# Mutating a nanobody against a Simiduia AMP-dependent synthetase and ligase

The site on this Simiduia AMP-dependent synthetase and ligase posed a mixed chemical problem. A strand, a helix and nearby loops placed nonpolar side chains beside charged ones, so a binder had to cover the former without stranding the latter away from water. All structures and outcomes here are model predictions, plausible but untested by experiment.

Target sequence (possibly one domain): MADKPLMPRIELQDGPASDVCRLRLRIEDDLFWFDGHFPDTPILPGVVQMNWARQLGFALWPECEWIRRASNLEVVKFQQVVRPGDSVELVLTLERDRQRLGFAYSAGEKHYSSGRLVVVA

Starting nanobody: QVQLVESGGGLVQAGGSLRLSCAASGSRFLVNEMGWYRQAPGKERELVAAIKGGRRIDYADSVKGRFTISRDNAKNTVYLQMNSLKPEDTAVYYCNFEIIDLPPSPLPRANYWGKGTPVTVSS

The predicted pose of the binder on its target:
């Protein structure tokens, strides 16, 4: 069958020259994560949001090899679901000295999720 | 692989204007830099204008005030509006994108170049 994309359309808004990067994600309905695997209402799974943050973090700061191993989640907040059609800002904050990658998904005053990715101790 | 397609070049009289466009084919990649370079016969390729990190714009001194770079990120397209053209602007114009490949293929950054679009400014 047709291969559906695993990543959204992404526009770099600012960075990565600093330790903060801002991205705009267009959450289109053709994403694999909205396929018929979800019985009722298509929402973007929280684990996908976490994985996107880690994968994008490594793509933006490849010198930080530890990001690939940052599988643990600290200070998770999940306030609103992301749905097809949403245009979402993702802010990634790199804490090099602590090997932590902060992420925050939002749209204006609407906050979808946030947290920190850390390496398993 | 990303392919770049330029358009909008041609022959124009001095004082005239042209608008170049360059679209990147493909999807699911991150554009870190996009810009325009030019090469006149017998000269090295030189920067004309670039957008870096999504927001910083650099122009060559020789084109400041006359050329404007802009983008349409929904179409992965960069534009160059060239006003008050001079014979010295005669060159082949190339677009350049610095691309960060997105997962599942986390490759290093790579630069992609268009085939070039000739611009001739007659006196």
């Amino acid at each position: 069958m047709a291969d559906k994309p695993l990543m959204p359309r992404i526009e770099l808004q600012d960075g990565p020259a600093s330790d903060v990067c801002r991205l705009r994600l267009r959450i289109e309905d053709d994403l694999f994560w909205f396929d018929g695997h979800f019985p009722d209402t298509p929402i973007l799974p929280g684990v996908v949001q976490m994985n996107w943050a880690r994968q994008l973090g490594f793509a933006l700061w490849p010198e930080c090899e530890w990001i690939r191993r940052a599988s643990n989640l600290e200070v998770v907040k999940f306030q609103q679901v992301v749905r097809p059609g949403d245009s979402v800002e993702l802010v990634l904050t790199l804490e090099r000295d602590r090997q932590r990658l902060g992420f925050a998904y939002s749209a204006g005053e609407k906050h979808y999720s946030s947290g920190r990715l850390v390496v398993v101790a | 692989q990303v392919q770049l397609v330029e358009s909008g070049g041609g022959l124009v009289q001095a004082g005239g204007s042209l608008r170049l466009s360059c679209a990147a084919s493909g999807s699911r990649f991150l554009v870190n830099e996009m810009g325009w370079y030019r090469q006149a016969p017998g000269k090295e390729r030189e920067l004309v204008a670039a957008i870096k990190g999504g927001r910083r714009i650099d122009y060559a001194d020789s084109v400041k005030g006359r050329f404007t770079i802009s983008r349409d990120n929904a179409k992965n397209t960069v534009y160059l509006q060239m006003n008050s053209l001079k014979p010295e602007d005669t060159a082949v114009y190339y677009c350049n994108f610095e691309i960060i490949d997105l997962p599942p293929s986390p490759l290093p950054r790579a630069n992609y170049w268009g085939k070039g679009t000739p611009v001739t400014v007659s006196s």

Numbering is sequential along each chain, not by an antibody scheme. Mutated residues always belong to the binder, and the starting nanobody served as the first lead.

## L102Q

In CDR3, Leu102 rested against target Ile10. Variant L102Q was annotated as affinity-lowering in the prediction, and was dropped. No reliable pose emerged, perhaps because a polar amide makes a poor partner for isoleucine's hydrocarbon side chain.

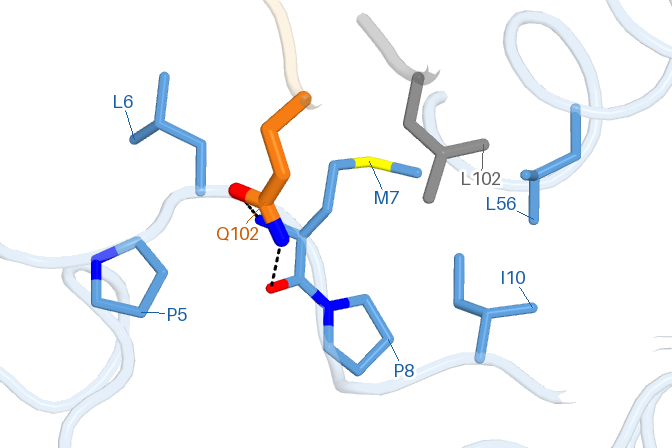
L102Q near target Met7, Ile10 and Leu56, with the old side chain gray, the new one orange and target residues blue. In every panel, a dashed line is a polar contact in that particular model; the text counts only contacts that most of the models share.

## L30I

Leu30 in CDR1 lay against target Ile10, Leu23 and Leu60. With L30I in place, the modelled binder plausibly bound far better, and it became the current lead. Ile30 contacted target Ile10 and Leu12, while binder Leu102 gained target Met7. The two isomers are similarly hydrophobic, so branching closer to the backbone probably fitted this surface better.

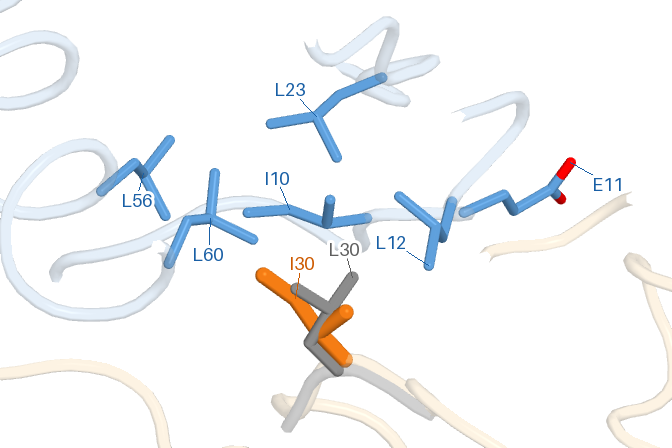
L30I among target Ile10, Leu12, Leu23 and Leu60.

## S27G, N32T, R55L and R109D

Ser27 grazed target Arg9, and Asn32 brushed target Leu12, Gly15 and Pro16. Arg55 lay on target Asp14, and Arg109 hydrogen-bonded to the target's Leu60 backbone. I'd call this set a heavy loser for predicted binding. The model could not place it with confidence. Removing both arginines may have cost polar interactions, though no mutation was isolated.

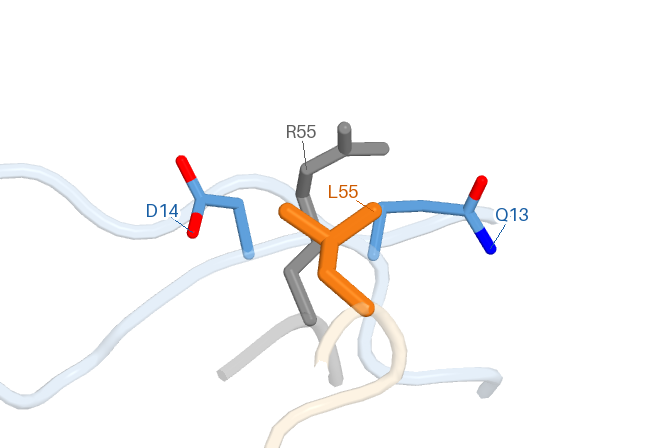
R55L beside target Gln13 and Asp14.

## R28Q, R55W, P103N and R109F

Arg28 contacted target Pro5, Pro8 and the like-charged Arg9, and formed salt bridges with target Glu28 and Asp30. Pro103 met target Met7 and Gln55, while Arg55 and Arg109 touched the target as before. By the model's reckoning, this variant was a much weaker binder than the current lead. Its pose was unresolved. Losing positive charge beside the target's acidic residues was one possible cause.

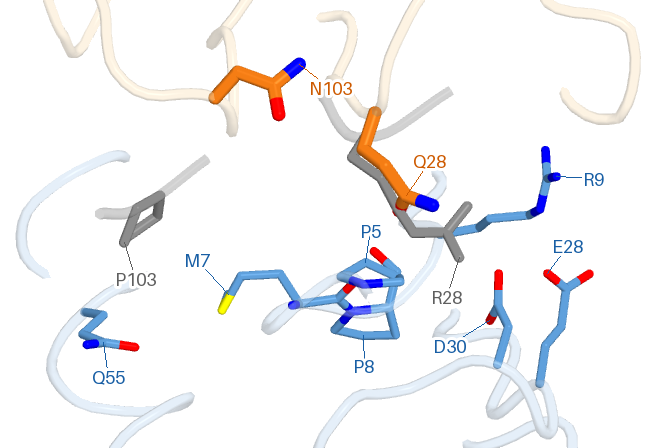
R28Q and P103N, laid onto the earlier design's pose, near target Pro5, Met7, Glu28, Asp30 and Gln55.

## N32D, L102H and P104F

Asn32 skimmed target Leu12, Gly15 and Pro16, Leu102 covered target Met7 and Ile10, and Pro104 sat on target Leu6. After these mutations, predicted affinity was far lower. No dependable complex was obtained. Aspartate and histidine both brought more polarity to nonpolar neighbours, but their effects could not be separated from that of the phenylalanine.

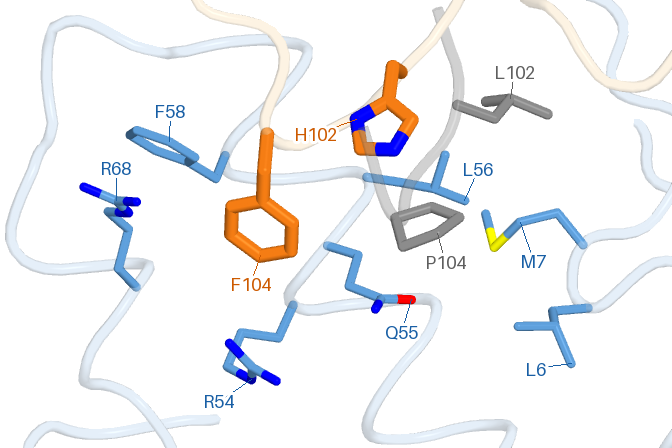
L102H and P104F near target Leu6, Met7, Gln55 and Leu56.

## R109G

Arg109 in CDR3 hydrogen-bonded to the backbone of target Leu60. Variant R109G was annotated as lowering computed affinity. Gly109 made no lasting contact, and binder Arg28 lost its salt bridge to target Glu28. The missing hydrogen bond and a more flexible loop could both have contributed.

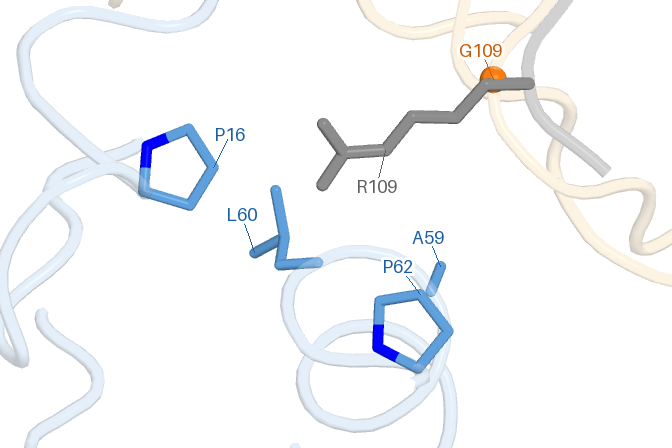
R109G near target Ala59, Leu60 and Pro62.

## N32L, E33D, P104T and S105P

Asn32 only grazed target Leu12, Gly15 and Pro16, and Pro104 rested on target Leu6. Glu33 and Ser105 had no persistent contacts. With these mutations, the binder plausibly bound better in the model, and all four entered the current lead.

Leu32 settled against target Leu12 and Leu60, Thr104 kept target Leu6, Pro105 brushed target Gln55, and Asp33 stayed clear. Binder Ile100 gained target Leu60, while binder Pro103 lost target Gln55. Fuller coverage of the target's leucines was a reasonable explanation, although the credit belonged to the set.

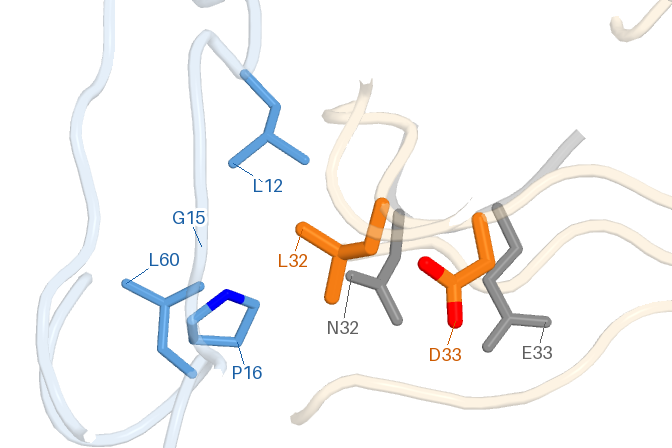
N32L and E33D, with target Leu12, Gly15, Pro16 and Leu60.

## L32I, G53L, L102F and P106E

Leu32 met target Leu12 and Leu60, and Gly53 skimmed the target from Leu12 to Gly15. Leu102 lay on target Met7 and Ile10, and Pro106 on target Met7 and Gln55. I'd call this combination a major loser for predicted binding. It yielded no trustworthy pose. Added bulk at binder positions 53 and 102, or a charge beside target Met7, might have spoiled the fit.

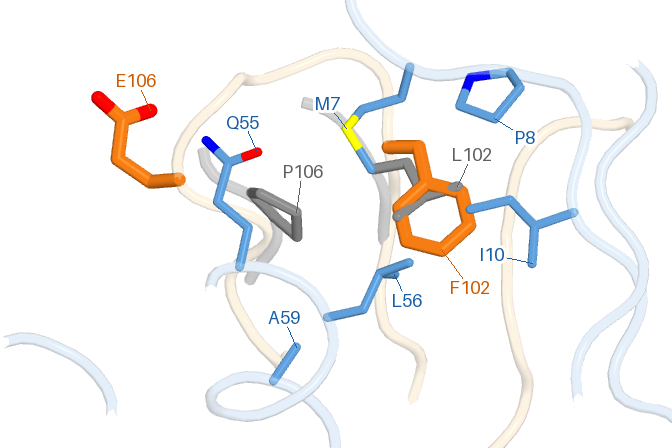
L102F and P106E near target Met7, Ile10, Gln55 and Leu56.

## L32Y, I100W, L102V and T104L

Leu32 contacted target Leu12 and Leu60, and Ile100 target Ala59 and Leu60. Leu102 covered target Met7 and Ile10, and Thr104 touched target Leu6. By the model's reckoning, this variant bound far more weakly than the current lead. Its placement was uncertain. The replacements were largely hydrophobic, which suggested that size and shape mattered too.

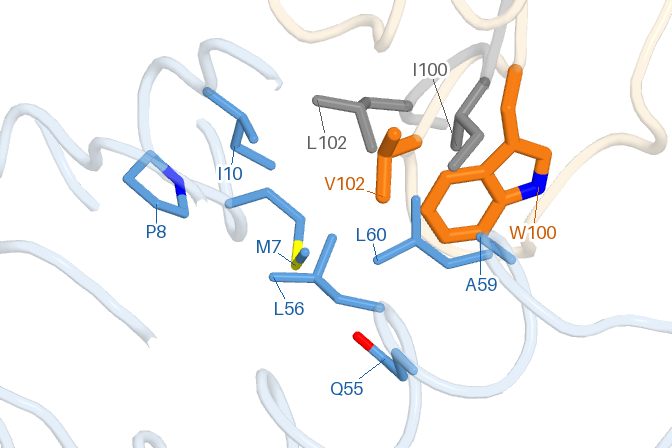
I100W and L102V near target Met7, Ile10, Ala59 and Leu60.

## V31I, P103D and A110Y

Val31 lightly touched target Leu12, Pro103 grazed target Met7, and Ala110 had no regular partner. After these mutations, predicted affinity was higher, and all three were carried into the current lead. Ile31 still only brushed target Leu12, neither Asp103 nor Tyr110 held a contact, and binder Arg28 lost target Pro8. The contacts did not explain the gain.

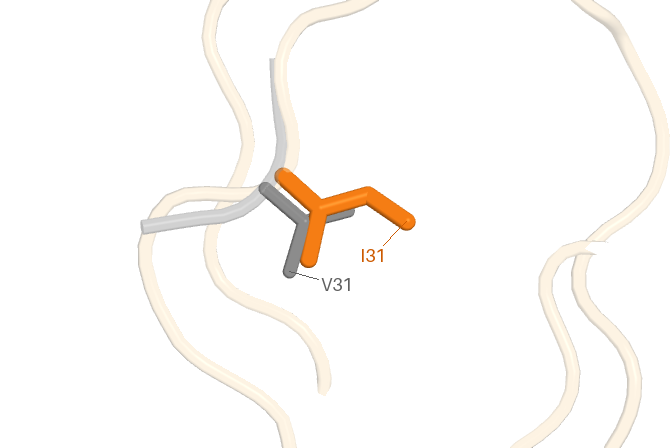
V31I, with no target residue close enough to draw.

## G53M

In the current lead, Gly53 of CDR2 made a backbone-to-backbone hydrogen bond with target Gly15. Variant G53M was annotated as affinity-lowering by the model. Met53 reached target Ala17, but the hydrogen bond was gone, and the new contact apparently did not compensate.

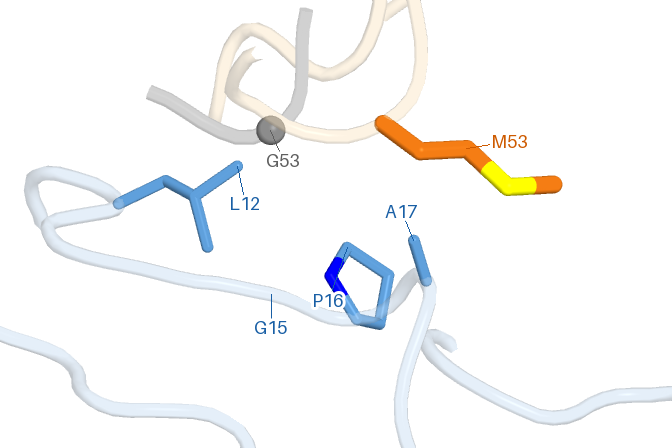
G53M beside target Gly15, Pro16 and Ala17.

## I30L, L32N and G53N

Ile30 lay on target Ile10 and Leu12, Leu32 now only grazed target Leu12 and Leu60, and Gly53 bonded to target Gly15. With this trio in place, the modelled binder plausibly bound much worse.

Leu30 touched target Ile10, Glu11, Leu12 and Leu23, and Asn32 merely brushed target Pro16. Asn53 met target Pro16 and Ala17 without the backbone bond, and binder Ile100 lost target Leu60. Broader contact at position 30 thus did not ensure a better fit, consistent with the earlier preference for isoleucine.

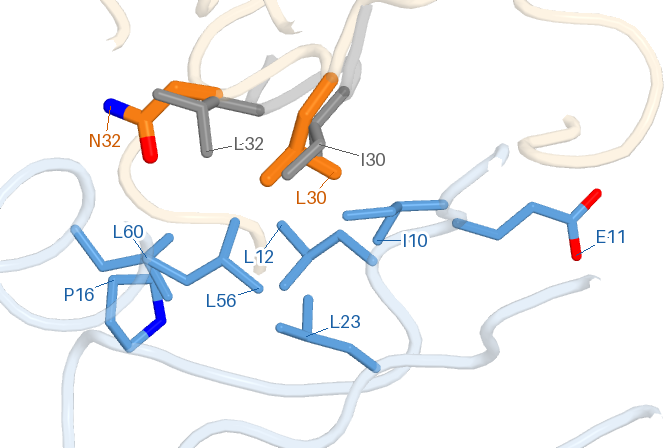
I30L and L32N among target Ile10, Leu12, Pro16, Leu23 and Leu60.

## G53N, D58E and E98L

Gly53 held its backbone bond to target Gly15, while Asp58 and Glu98 had no stable contacts. I'd call this set neutral for predicted binding, so the current lead stayed. Asn53 kept that bond, lay along target Gly15, Pro16 and Ala17, and added a hydrogen bond to the Ala17 backbone. Glu58 and Leu98 remained uninvolved. Position 53 could therefore accept a side chain, perhaps provided the backbone pairing survived.

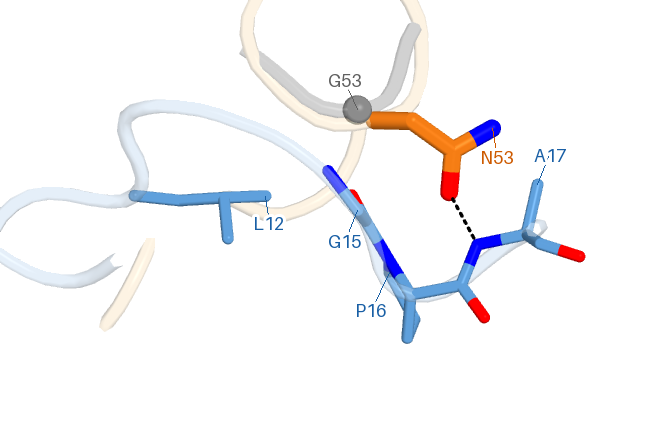
G53N beside target Gly15, Pro16 and Ala17.

## G53S, L107E and R109Y

Gly53 paired with target Gly15, and Leu107 nestled against target Met7, Gln55, Leu56 and Ala59. Arg109 hydrogen-bonded to the backbone of target Ala59 and Leu60 and leaned on target Pro62. By the model's reckoning, this variant was a far weaker binder than the current lead.

Ser53 lost the backbone bond, Glu107 held no contact, and binder Ile30 lost target Leu12. Tyr109 kept the target's Leu60 bond and Pro62 contact, but not the Ala59 bond. A carboxylate probably suited the largely nonpolar patch poorly, though the other mutations may have shared the blame.

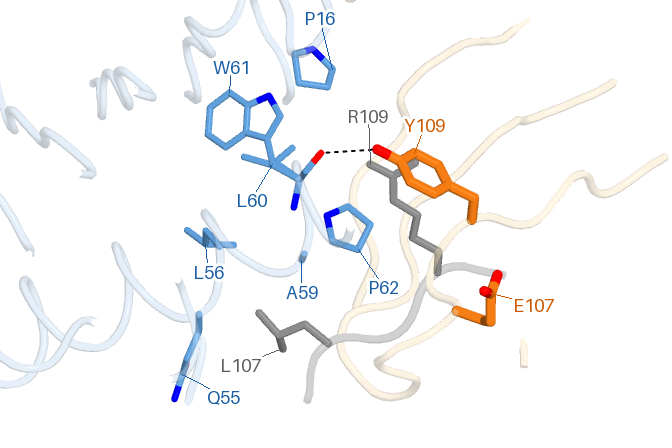
L107E and R109Y near target Gln55, Leu56, Ala59, Leu60 and Pro62.

## I30Y, I31N and R56Y

Ile30 covered target Ile10 and Leu12, Ile31 grazed target Leu12, and Arg56 skimmed target Ala17. After these mutations, expected affinity was much lower. The model settled on no clear pose. Tyrosine may have been too large for position 30, but it was not tested alone.

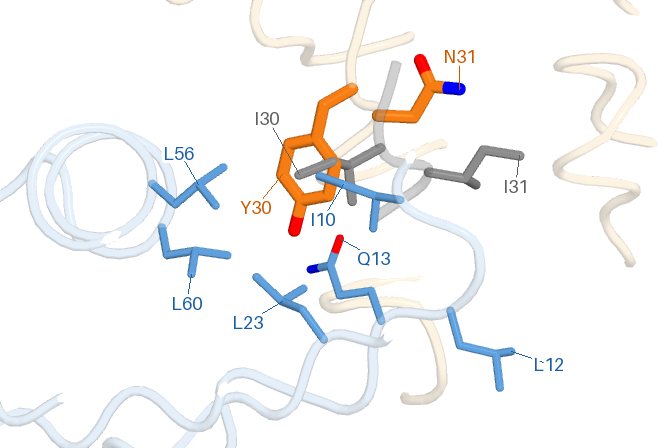
I30Y and I31N near target Ile10, Leu12, Leu23 and Leu60.

## F29Y

Phe29 in CDR1 made only glancing contact with target Ile10. Variant F29Y was annotated as affinity-preserving in the prediction, and was not adopted. Tyr29 touched the target just as lightly, and binder Ser27 gained a hydrogen bond to target Arg9. The position seemed peripheral enough to tolerate a hydroxyl.

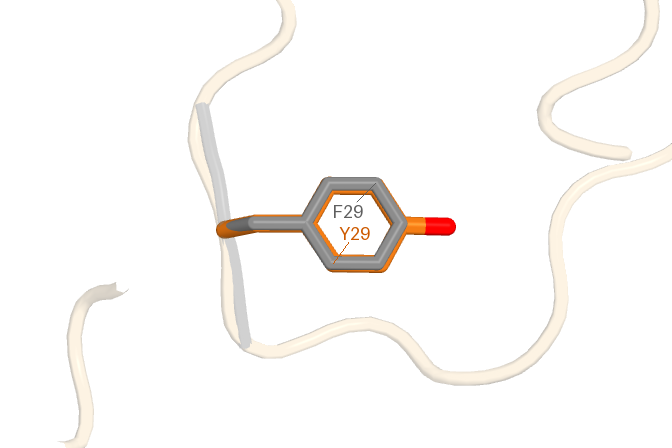
F29Y, with no target residue within drawing distance.

## What the predictions favored

The best design carried L30I, V31I, N32L, E33D, P103D, P104T, S105P and A110Y. It had a confidently modelled interface and was predicted to bind far better than the starting nanobody.

Final sequence: QVQLVESGGGLVQAGGSLRLSCAASGSRFIILDMGWYRQAPGKERELVAAIKGGRRIDYADSVKGRFTISRDNAKNTVYLQMNSLKPEDTAVYYCNFEIIDLDTPPLPRYNYWGKGTPVTVSS

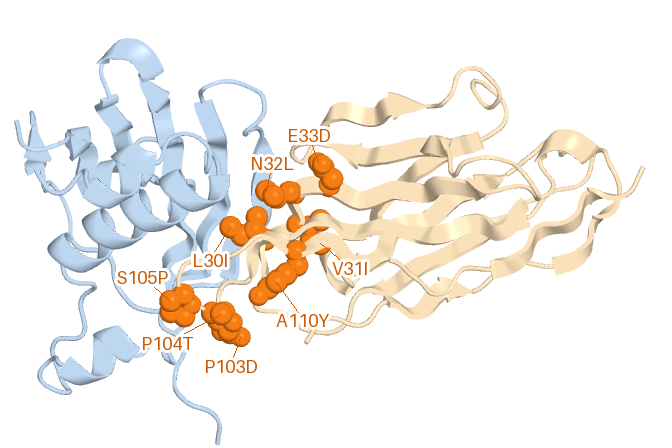
The final complex, with the target pale blue, the binder pale orange and side chains that differ from the start as orange spheres.

The predictions favored medium-sized aliphatic side chains over the target's nonpolar surface. Binder Ile30 covered target Ile10 and Leu12, and Leu102 covered target Met7 and Ile10. Binder Ile100 and Leu107 lay along the target helix from Gln55 to Leu60. Leu32 arrived in a favorable set, although its final contacts were light.

Polar interactions surrounded this core. Binder Arg28 and Arg55 formed salt bridges with target Asp30 and Asp14, respectively, and Arg109 bonded to the target backbone at Ala59 and Leu60. Binder Gly53 paired with target Gly15, and framework Asn73 hydrogen-bonded to target Glu11.

Single mutations argued against leucine at binder position 30, methionine at 53, glutamine at 102 and glycine at 109. Combined mutations suggested, less firmly, avoiding aromatic bulk or charge in the aliphatic core, and keeping the arginines that faced acidic residues.